# Designing a minibinder against Fe2+ transport system protein A

The target, Fe2+ transport system protein A from Rhodospirillales: MIDDCNDCCGDTKNDKTLADLKAGEQSTIICISGDDSLKRRLSSMGVVKGTQISLDRKAPLGDPRAYELMGYKLSLRQAEAKQIVIEG

The starting design, a 76-residue minibinder: SGGITIIEEKDSLIIKLTKENAKNVDDDVLEKVKKKIKRAIKKGKSIEIDVDFDDDEKAEKIIKAILQIIKEAREN

The predicted pose of the binder on its target:
Amino acid sequence: MIDDCNDCCGDTKNDKTLADLKAGEQSTIICISGDDSLKRRLSSMGVVKGTQISLDRKAPLGDPRAYELMGYKLSLRQAEAKQIVIEG
Amino acid sequence: SGGITIIEEKDSLIIKLTKENAKNVDDDVLEKVKKKIKRAIKKGKSIEIDVDFDDDEKAEKIIKAILQIIKEAREN
Repeated sequence: MIDDCNDCCGDTKNDKTLADLKAGEQSTIICISGDDSLKRRLSSMGVVKGTQISLDRKAPLGDPRAYELMGYKLSLRQAEAKQIVIEG
Repeated sequence: SGGITIIEEKDSLIIKLTKENAKNVDDDVLEKVKKKIKRAIKKGKSIEIDVDFDDDEKAEKIIKAILQIIKEAREN
């Protein structure tokens, strides 16, 4: 059994997601609300609860957008970003 | 039919992985990527990973290998 801390999303109405992050804004990941396939892929890329993440100021408008975490930048689609719940 | 697409910019090294190019990634391609990542980090460039696939086990393994390379290069 894989311990999946990203599966800690409760019913968090009106939560802020990565899709809501503004350019240069930083936050911390609370959970991933998507299906198991998405959670595994994001976990492989370091997108897990507790990771600090910001939206890159030079990211192109639209889809995908570049997010900075853990010393590198990761491009995420808006559909994926909407399923990544963050603080704030 | 090349492997991973690498785009080198002045301030960034962009690594693009798609379903199509993931099929062609082997140890030779990963070694070339490793060298480019190490060189880019020494130059102070940011590393950007652009993943354009939904669910592919081989592509997932390749991403994990690339992330490990980045981690090791920054630790040295």

The site combined a target strand, Y72 to S75, with a helical stretch from S37 to M45. The binder's third strand paired with the target strand through backbone hydrogen bonds. The loop that followed reached the target's S37, R41 and R77, and the binder's third helix lay across target S44, M45, G71 and Y72.

All complexes described here were modeled, so the outcomes are predictions, not measurements. Each variant was made from the running best and compared with it, beginning with the starting design.

## I47->E and D54->E

Binder I47, in the third strand, hydrogen-bonded through its backbone to target K73, while loop residue D54 only grazed target R41. The variant scored far below the starting design and could not be placed reliably on the target. A charge at 47 may have destabilized the pairing strand, but the two changes were not tested separately.

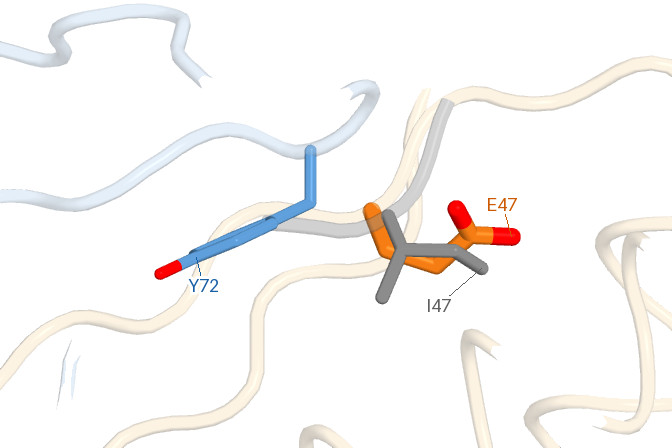
I47->E near target Y72, with the old side chain in gray, the new one in orange and target residues in blue. Here and below, any dashes link polar atoms that lie close in one sampled model; the text follows the consensus of the predictions, so the two can differ.

## F53->R and K64->H

The binder's F53 rested against target R41, and K64, in the third helix, against target S44. Changing both gave a predicted loss, with no dependable binding position. An arginine near target R41 and R77 could have been repelled, though the histidine may also have contributed.

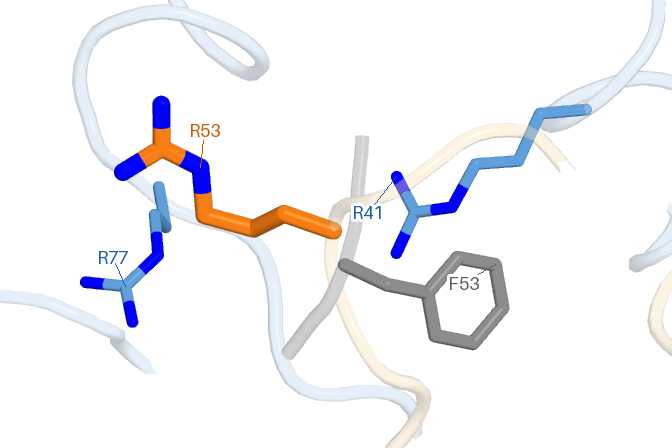
F53->R with target R41 and R77.

## L67->K

From the binder's third helix, L67 packed against target M45 and Y72. Lysine was computed to be highly unfavorable, and the model gave no trustworthy complex. The likely cause was a charge forced into a hydrophobic patch, where it would shed water without finding a partner.

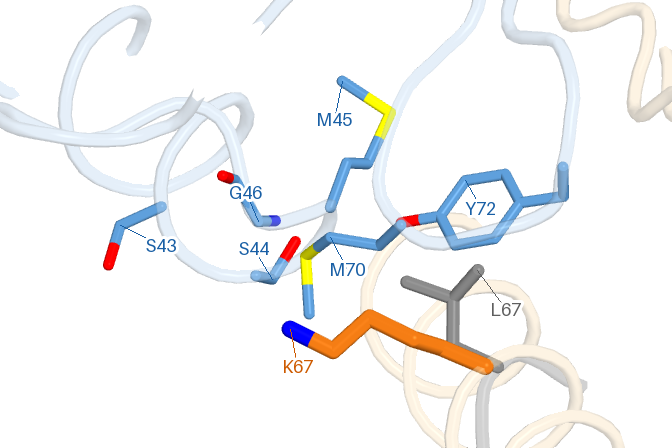
L67->K among target S44, M45, G46 and Y72.

## T5->D

T5, in the binder's first strand, had no consistent contact with the target. The variant ranked about level with the starting design. The aspartate found no partner either, as expected away from the site. Binder D55 lost its hydrogen bond to target S37, at no evident cost.

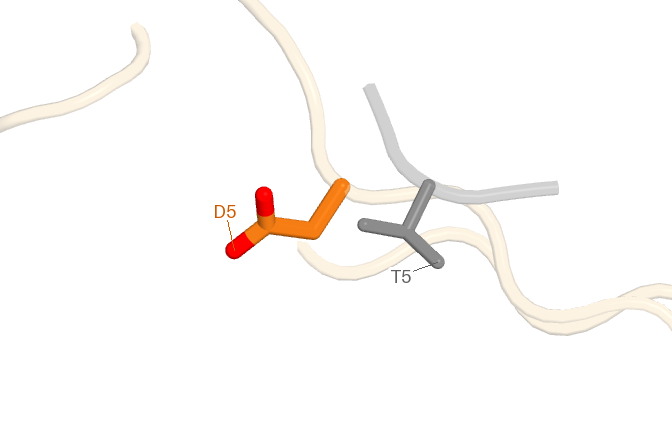
T5->D, with no target residue near enough to be drawn.

## F53->Q

This change replaced the binder's aromatic ring beside target R41 with a polar amide. The prediction hardly moved. Glutamine only brushed R41, which suggested that the ring's packing had contributed little.

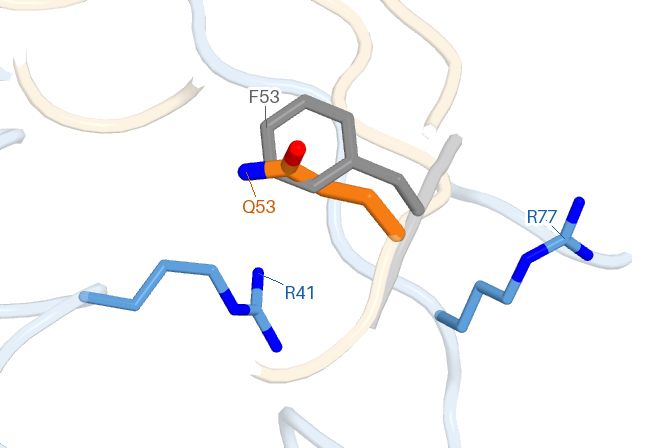
F53->Q beside target R41 and R77.

## F53->D

Here binder F53, which lay against target R41, became acidic. There was no clear predicted gain or loss. The aspartate formed a salt bridge with R41, but an exposed ion pair competes with water and may only have made up for the lost packing.

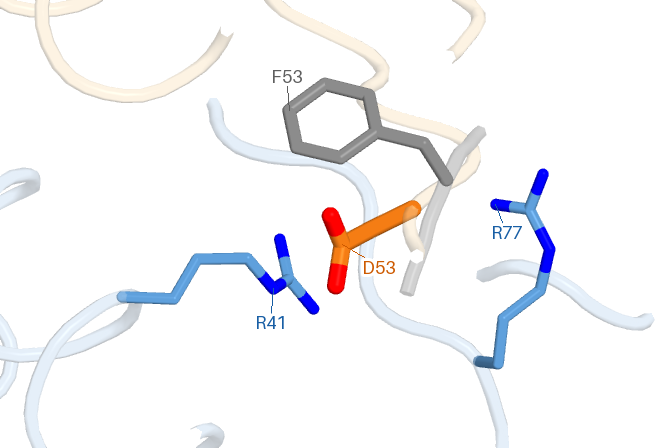
F53->D with target R41 and R77.

## S46->E and K64->R

Binder S46 touched target K73, and binder K64 touched target S44. Together the changes scored about the same as the starting design. E46 added a salt bridge to its packing on K73, and R64 stayed against S44. Either both mattered little or their effects canceled.

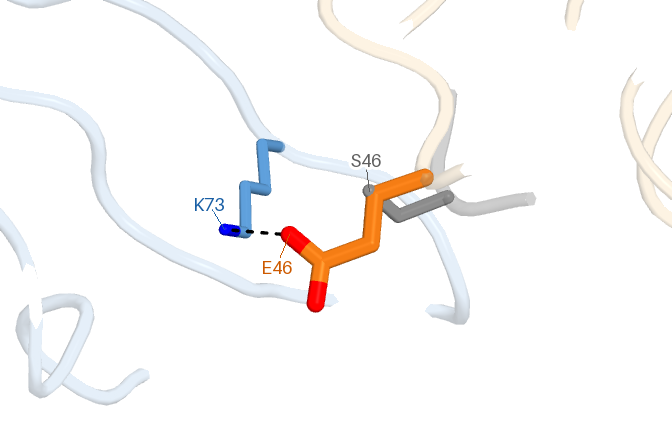
S46->E next to target K73.

## D52->R

In the binder's loop, D52 formed a salt bridge with target R77. Reversing its charge left the ranking essentially unchanged. R52 packed against R77 despite their like charges, while the backbone of binder F53 gained a hydrogen bond to target R41 and binder D55 lost its bond to target S37. The loop appeared able to adjust and do without this bridge.

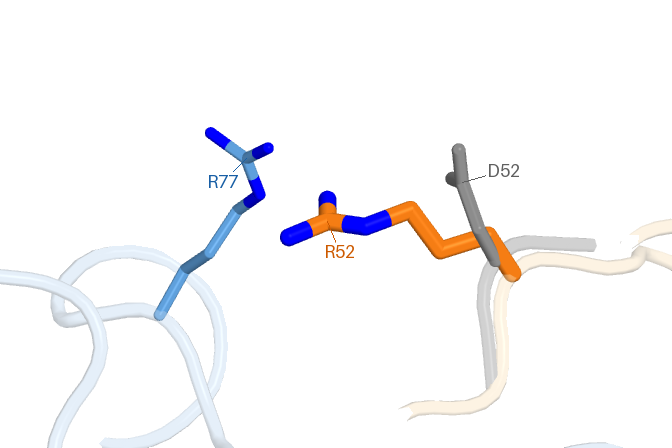
D52->R near target R77, with the old binder laid onto the new pose.

## L67->I

This change exchanged binder L67, on target M45 and Y72, for its isomer. The variant ranked higher and became the running best. Isoleucine kept the same partners. Elsewhere, binder E60 gained a salt bridge with target R40 and binder I63 reached target S44, although binder D54 came near the like-charged target E80. Branching closer to the backbone may have seated the helix better.

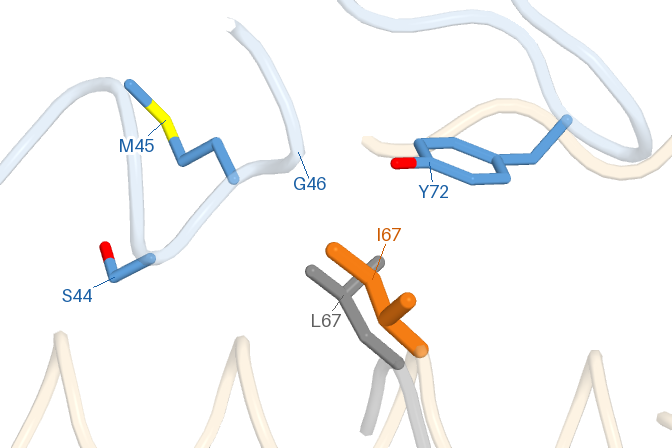
L67->I among target S44, M45, G46 and Y72.

## E48->Y

Binder E48 lay against target K73 on the paired strand. Tyrosine scored on a par with the running best and was not kept. It too packed on K73, so the position did not seem to need a negative charge.

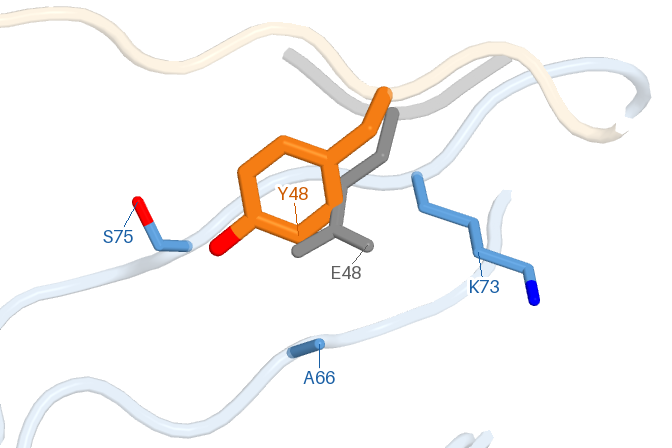
E48->Y with target A66, K73 and S75.

## D55->Q

The binder's D55 hydrogen-bonded to target S37. Glutamine brought a predicted loss. It packed on S37 and bonded to both its side chain and backbone, and binder E48 and D50 gained contacts with target S75. However, binder D54 lost a salt bridge it had been making with target R77, and binder I63 left target S44. Those losses, or removing an acid near target R40 and R41, may have outweighed the additions.

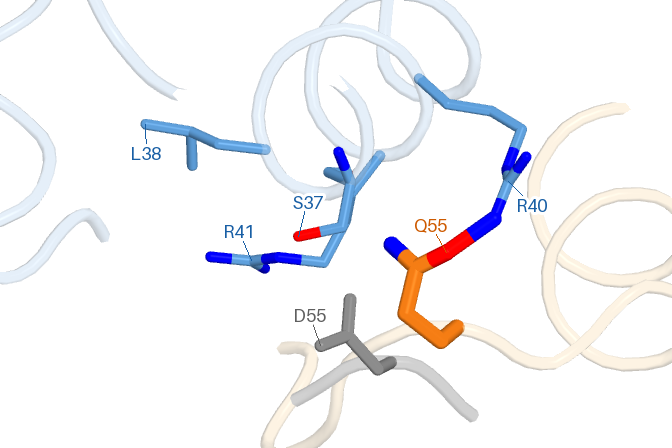
D55->Q near target S37, R40 and R41.

## I67->F and R74->K

Binder I67 sat on target M45 and Y72, while binder R74 packed on target G71 and hydrogen-bonded to its backbone. The pair ranked far lower, and no reliable arrangement of the complex emerged. Phenylalanine may have been too bulky, or lysine unable to reproduce the arginine's bond; this variant could not distinguish the two.

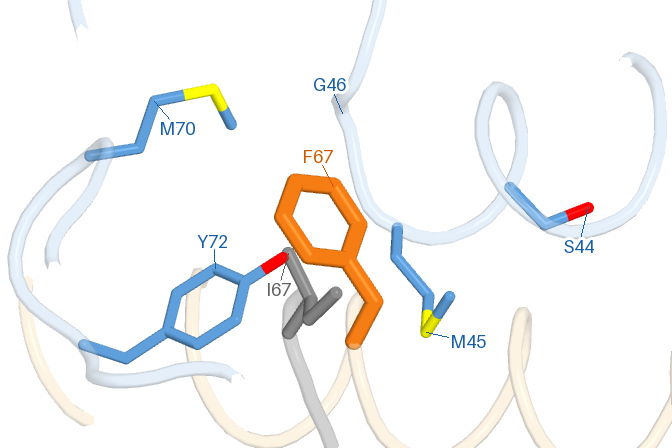
I67->F among target S44, M45, G46 and Y72.

## I49->W

Binder I49 packed against target Y72 and L74, and its backbone bonded to target K73 and S75. Tryptophan produced a large predicted loss and left the binder's placement uncertain. The large ring probably could not fit without prying the paired strands apart.

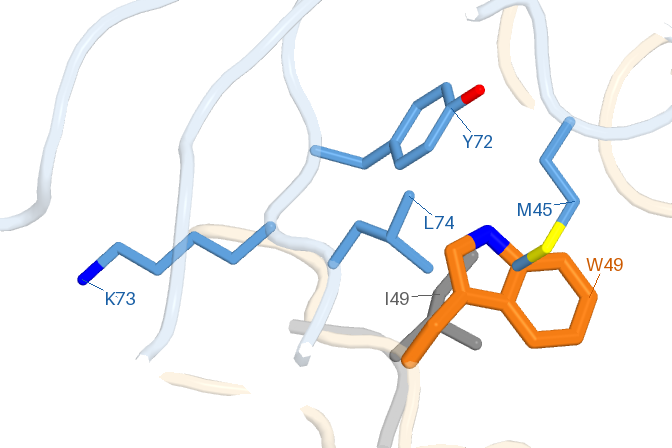
I49->W with target M45, Y72, K73 and L74.

## V51->A

In the binder's third strand, V51 touched target M45. Trimming it was computed to be favorable, and the variant became the running best, carrying I67 with it. A51 gave up the M45 contact but made a backbone hydrogen bond to target R41. Binder D50 packed on target S75, while binder E60 lost its bridge to target R40. The smaller side chain may have let the backbone approach the target more closely.

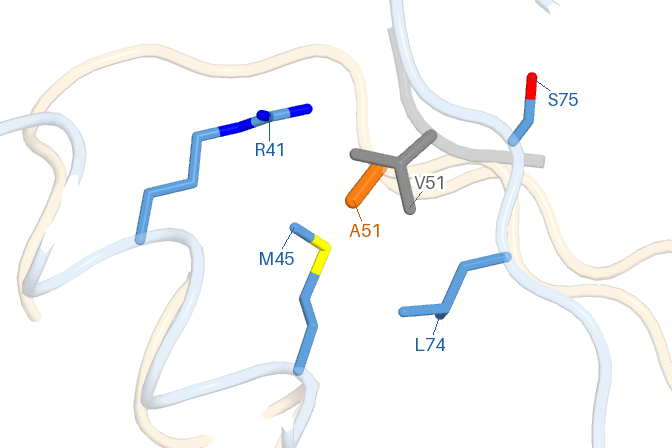
V51->A with target R41, M45, L74 and S75.

## E48->W and E60->T

Binder E48 contacted target K73, and E60, in the third helix, contacted target S44. This variant scored far below the running best. W48 spread across target A59, P60, A66 and K73, but T60 scarcely reached S44 and binder D50 lost its packing on target S75. The ring may have displaced the strand, or threonine may have weakened the helix and its contact. Broader packing at one position did not ensure a better design.

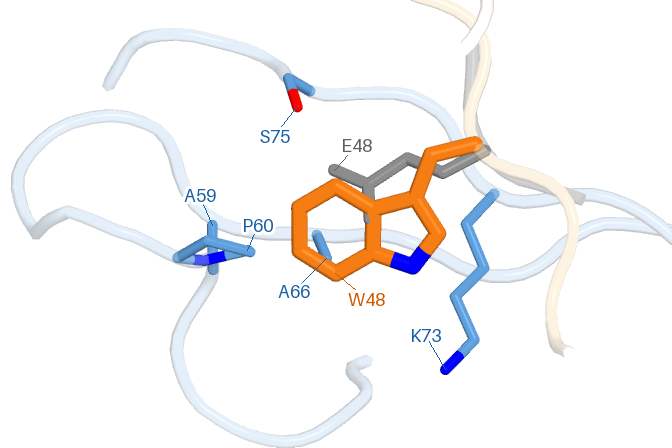
E48->W with target A59, P60, A66, K73 and S75.

## E48->K and D54->I

Both binder acids faced basic target residues: E48 lay against K73, and D54 formed a salt bridge with R77. Replacing them was computed to be strongly unfavorable, with no credible docking position. Repulsion from K73 and loss of the R77 bridge were both plausible causes, but neither was isolated.

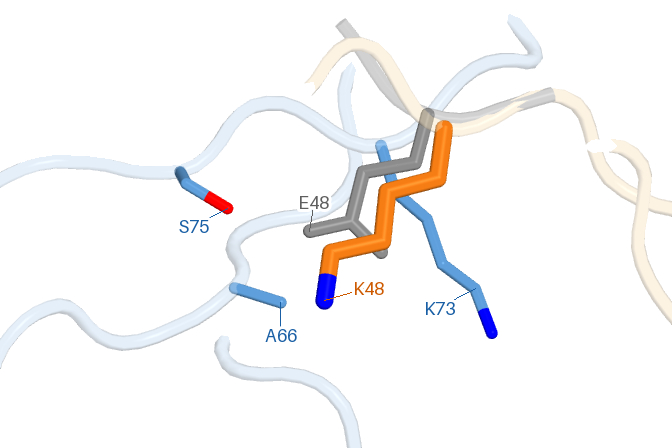
E48->K near target A66, K73 and S75.

## I67->L

This change returned binder I67, packed on target M45 and Y72, to leucine, now with A51 present. It ranked lower than the running best. Leucine touched the same residues, so the contacts did not explain the difference. Still, isoleucine had been preferred in both backgrounds, which pointed to side-chain shape.

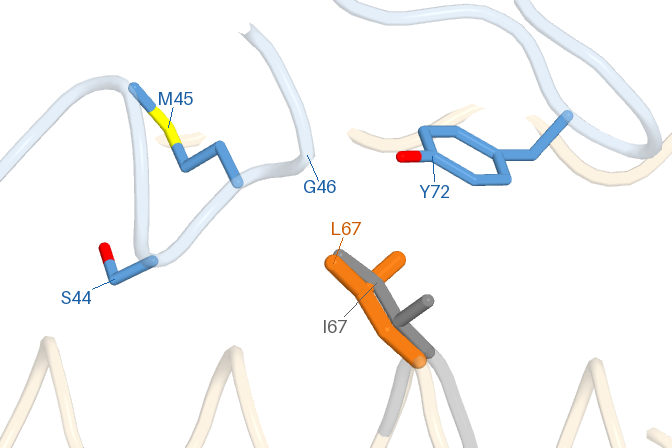
I67->L among target S44, M45, G46 and Y72.

## E48->L and K64->R

Binder E48 lay on target K73, and binder K64 on target S44. The two changes gave a predicted gain and were kept. L48 packed against target L74 as well as K73, R64 remained on S44, and binder E60 gained packing on target R40. Leucine plausibly suited the hydrocarbon stem of K73. R64 had earlier appeared in a neutral pair, which hinted that L48 mattered more, but neither change was tested alone.

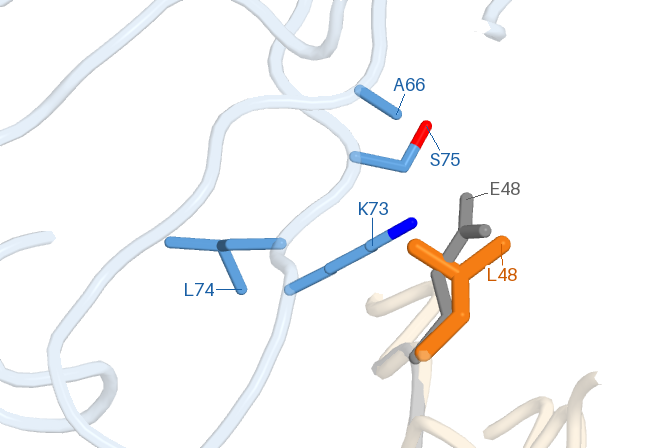
E48->L with target A66, K73, L74 and S75.

## The resulting design

The best design overall combined E48->L, V51->A, K64->R and L67->I. It ranked far higher than the starting design, and its interface was predicted with confidence.

Its sequence: SGGITIIEEKDSLIIKLTKENAKNVDDDVLEKVKKKIKRAIKKGKSILIDADFDDDEKAEKIIRAIIQIIKEAREN

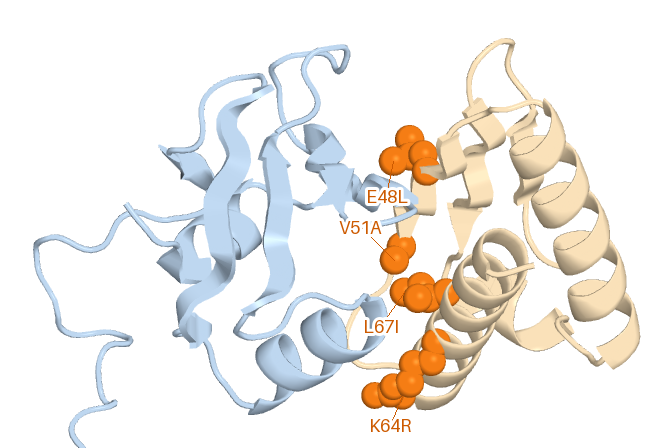
The whole final complex, with the target in pale blue, the binder in pale orange and the side chains that differ from the start as orange spheres.

## What the target wants from a binder

The predictions favored a binder strand paired with the target's K73 to S75, held by the backbones of binder I47 and I49. They favored isoleucine over tryptophan at 49, against target Y72 and L74, and a small alanine at 51, whose backbone bonded to target R41. At 48, tyrosine was tolerated and leucine belonged to the best design.

On the binder's helix, the clearest preference was isoleucine at 67, which shared the target's M45 and Y72 patch with binder I63 and I70. Leucine ranked lower there and lysine far lower. Binder E60 and R64 covered target S44, and binder R74 bonded to target G71, though their individual contributions were not established.

In the best design, the binder's acidic loop met the target's arginines, with D52 and D54 bridging to R77 and D55 to R40. The predictions favored aspartate over glutamine at 55 but tolerated substitutions at 52 and 53, and adding a salt bridge did not by itself bring a gain.

Above all, the predictions argued against a charge at 67 and bulk at 49. Glutamate at 47, lysine or tryptophan at 48, arginine at 53, replacements for D54 and phenylalanine at 67 also warranted caution, although each ranked lower only in combination with another change.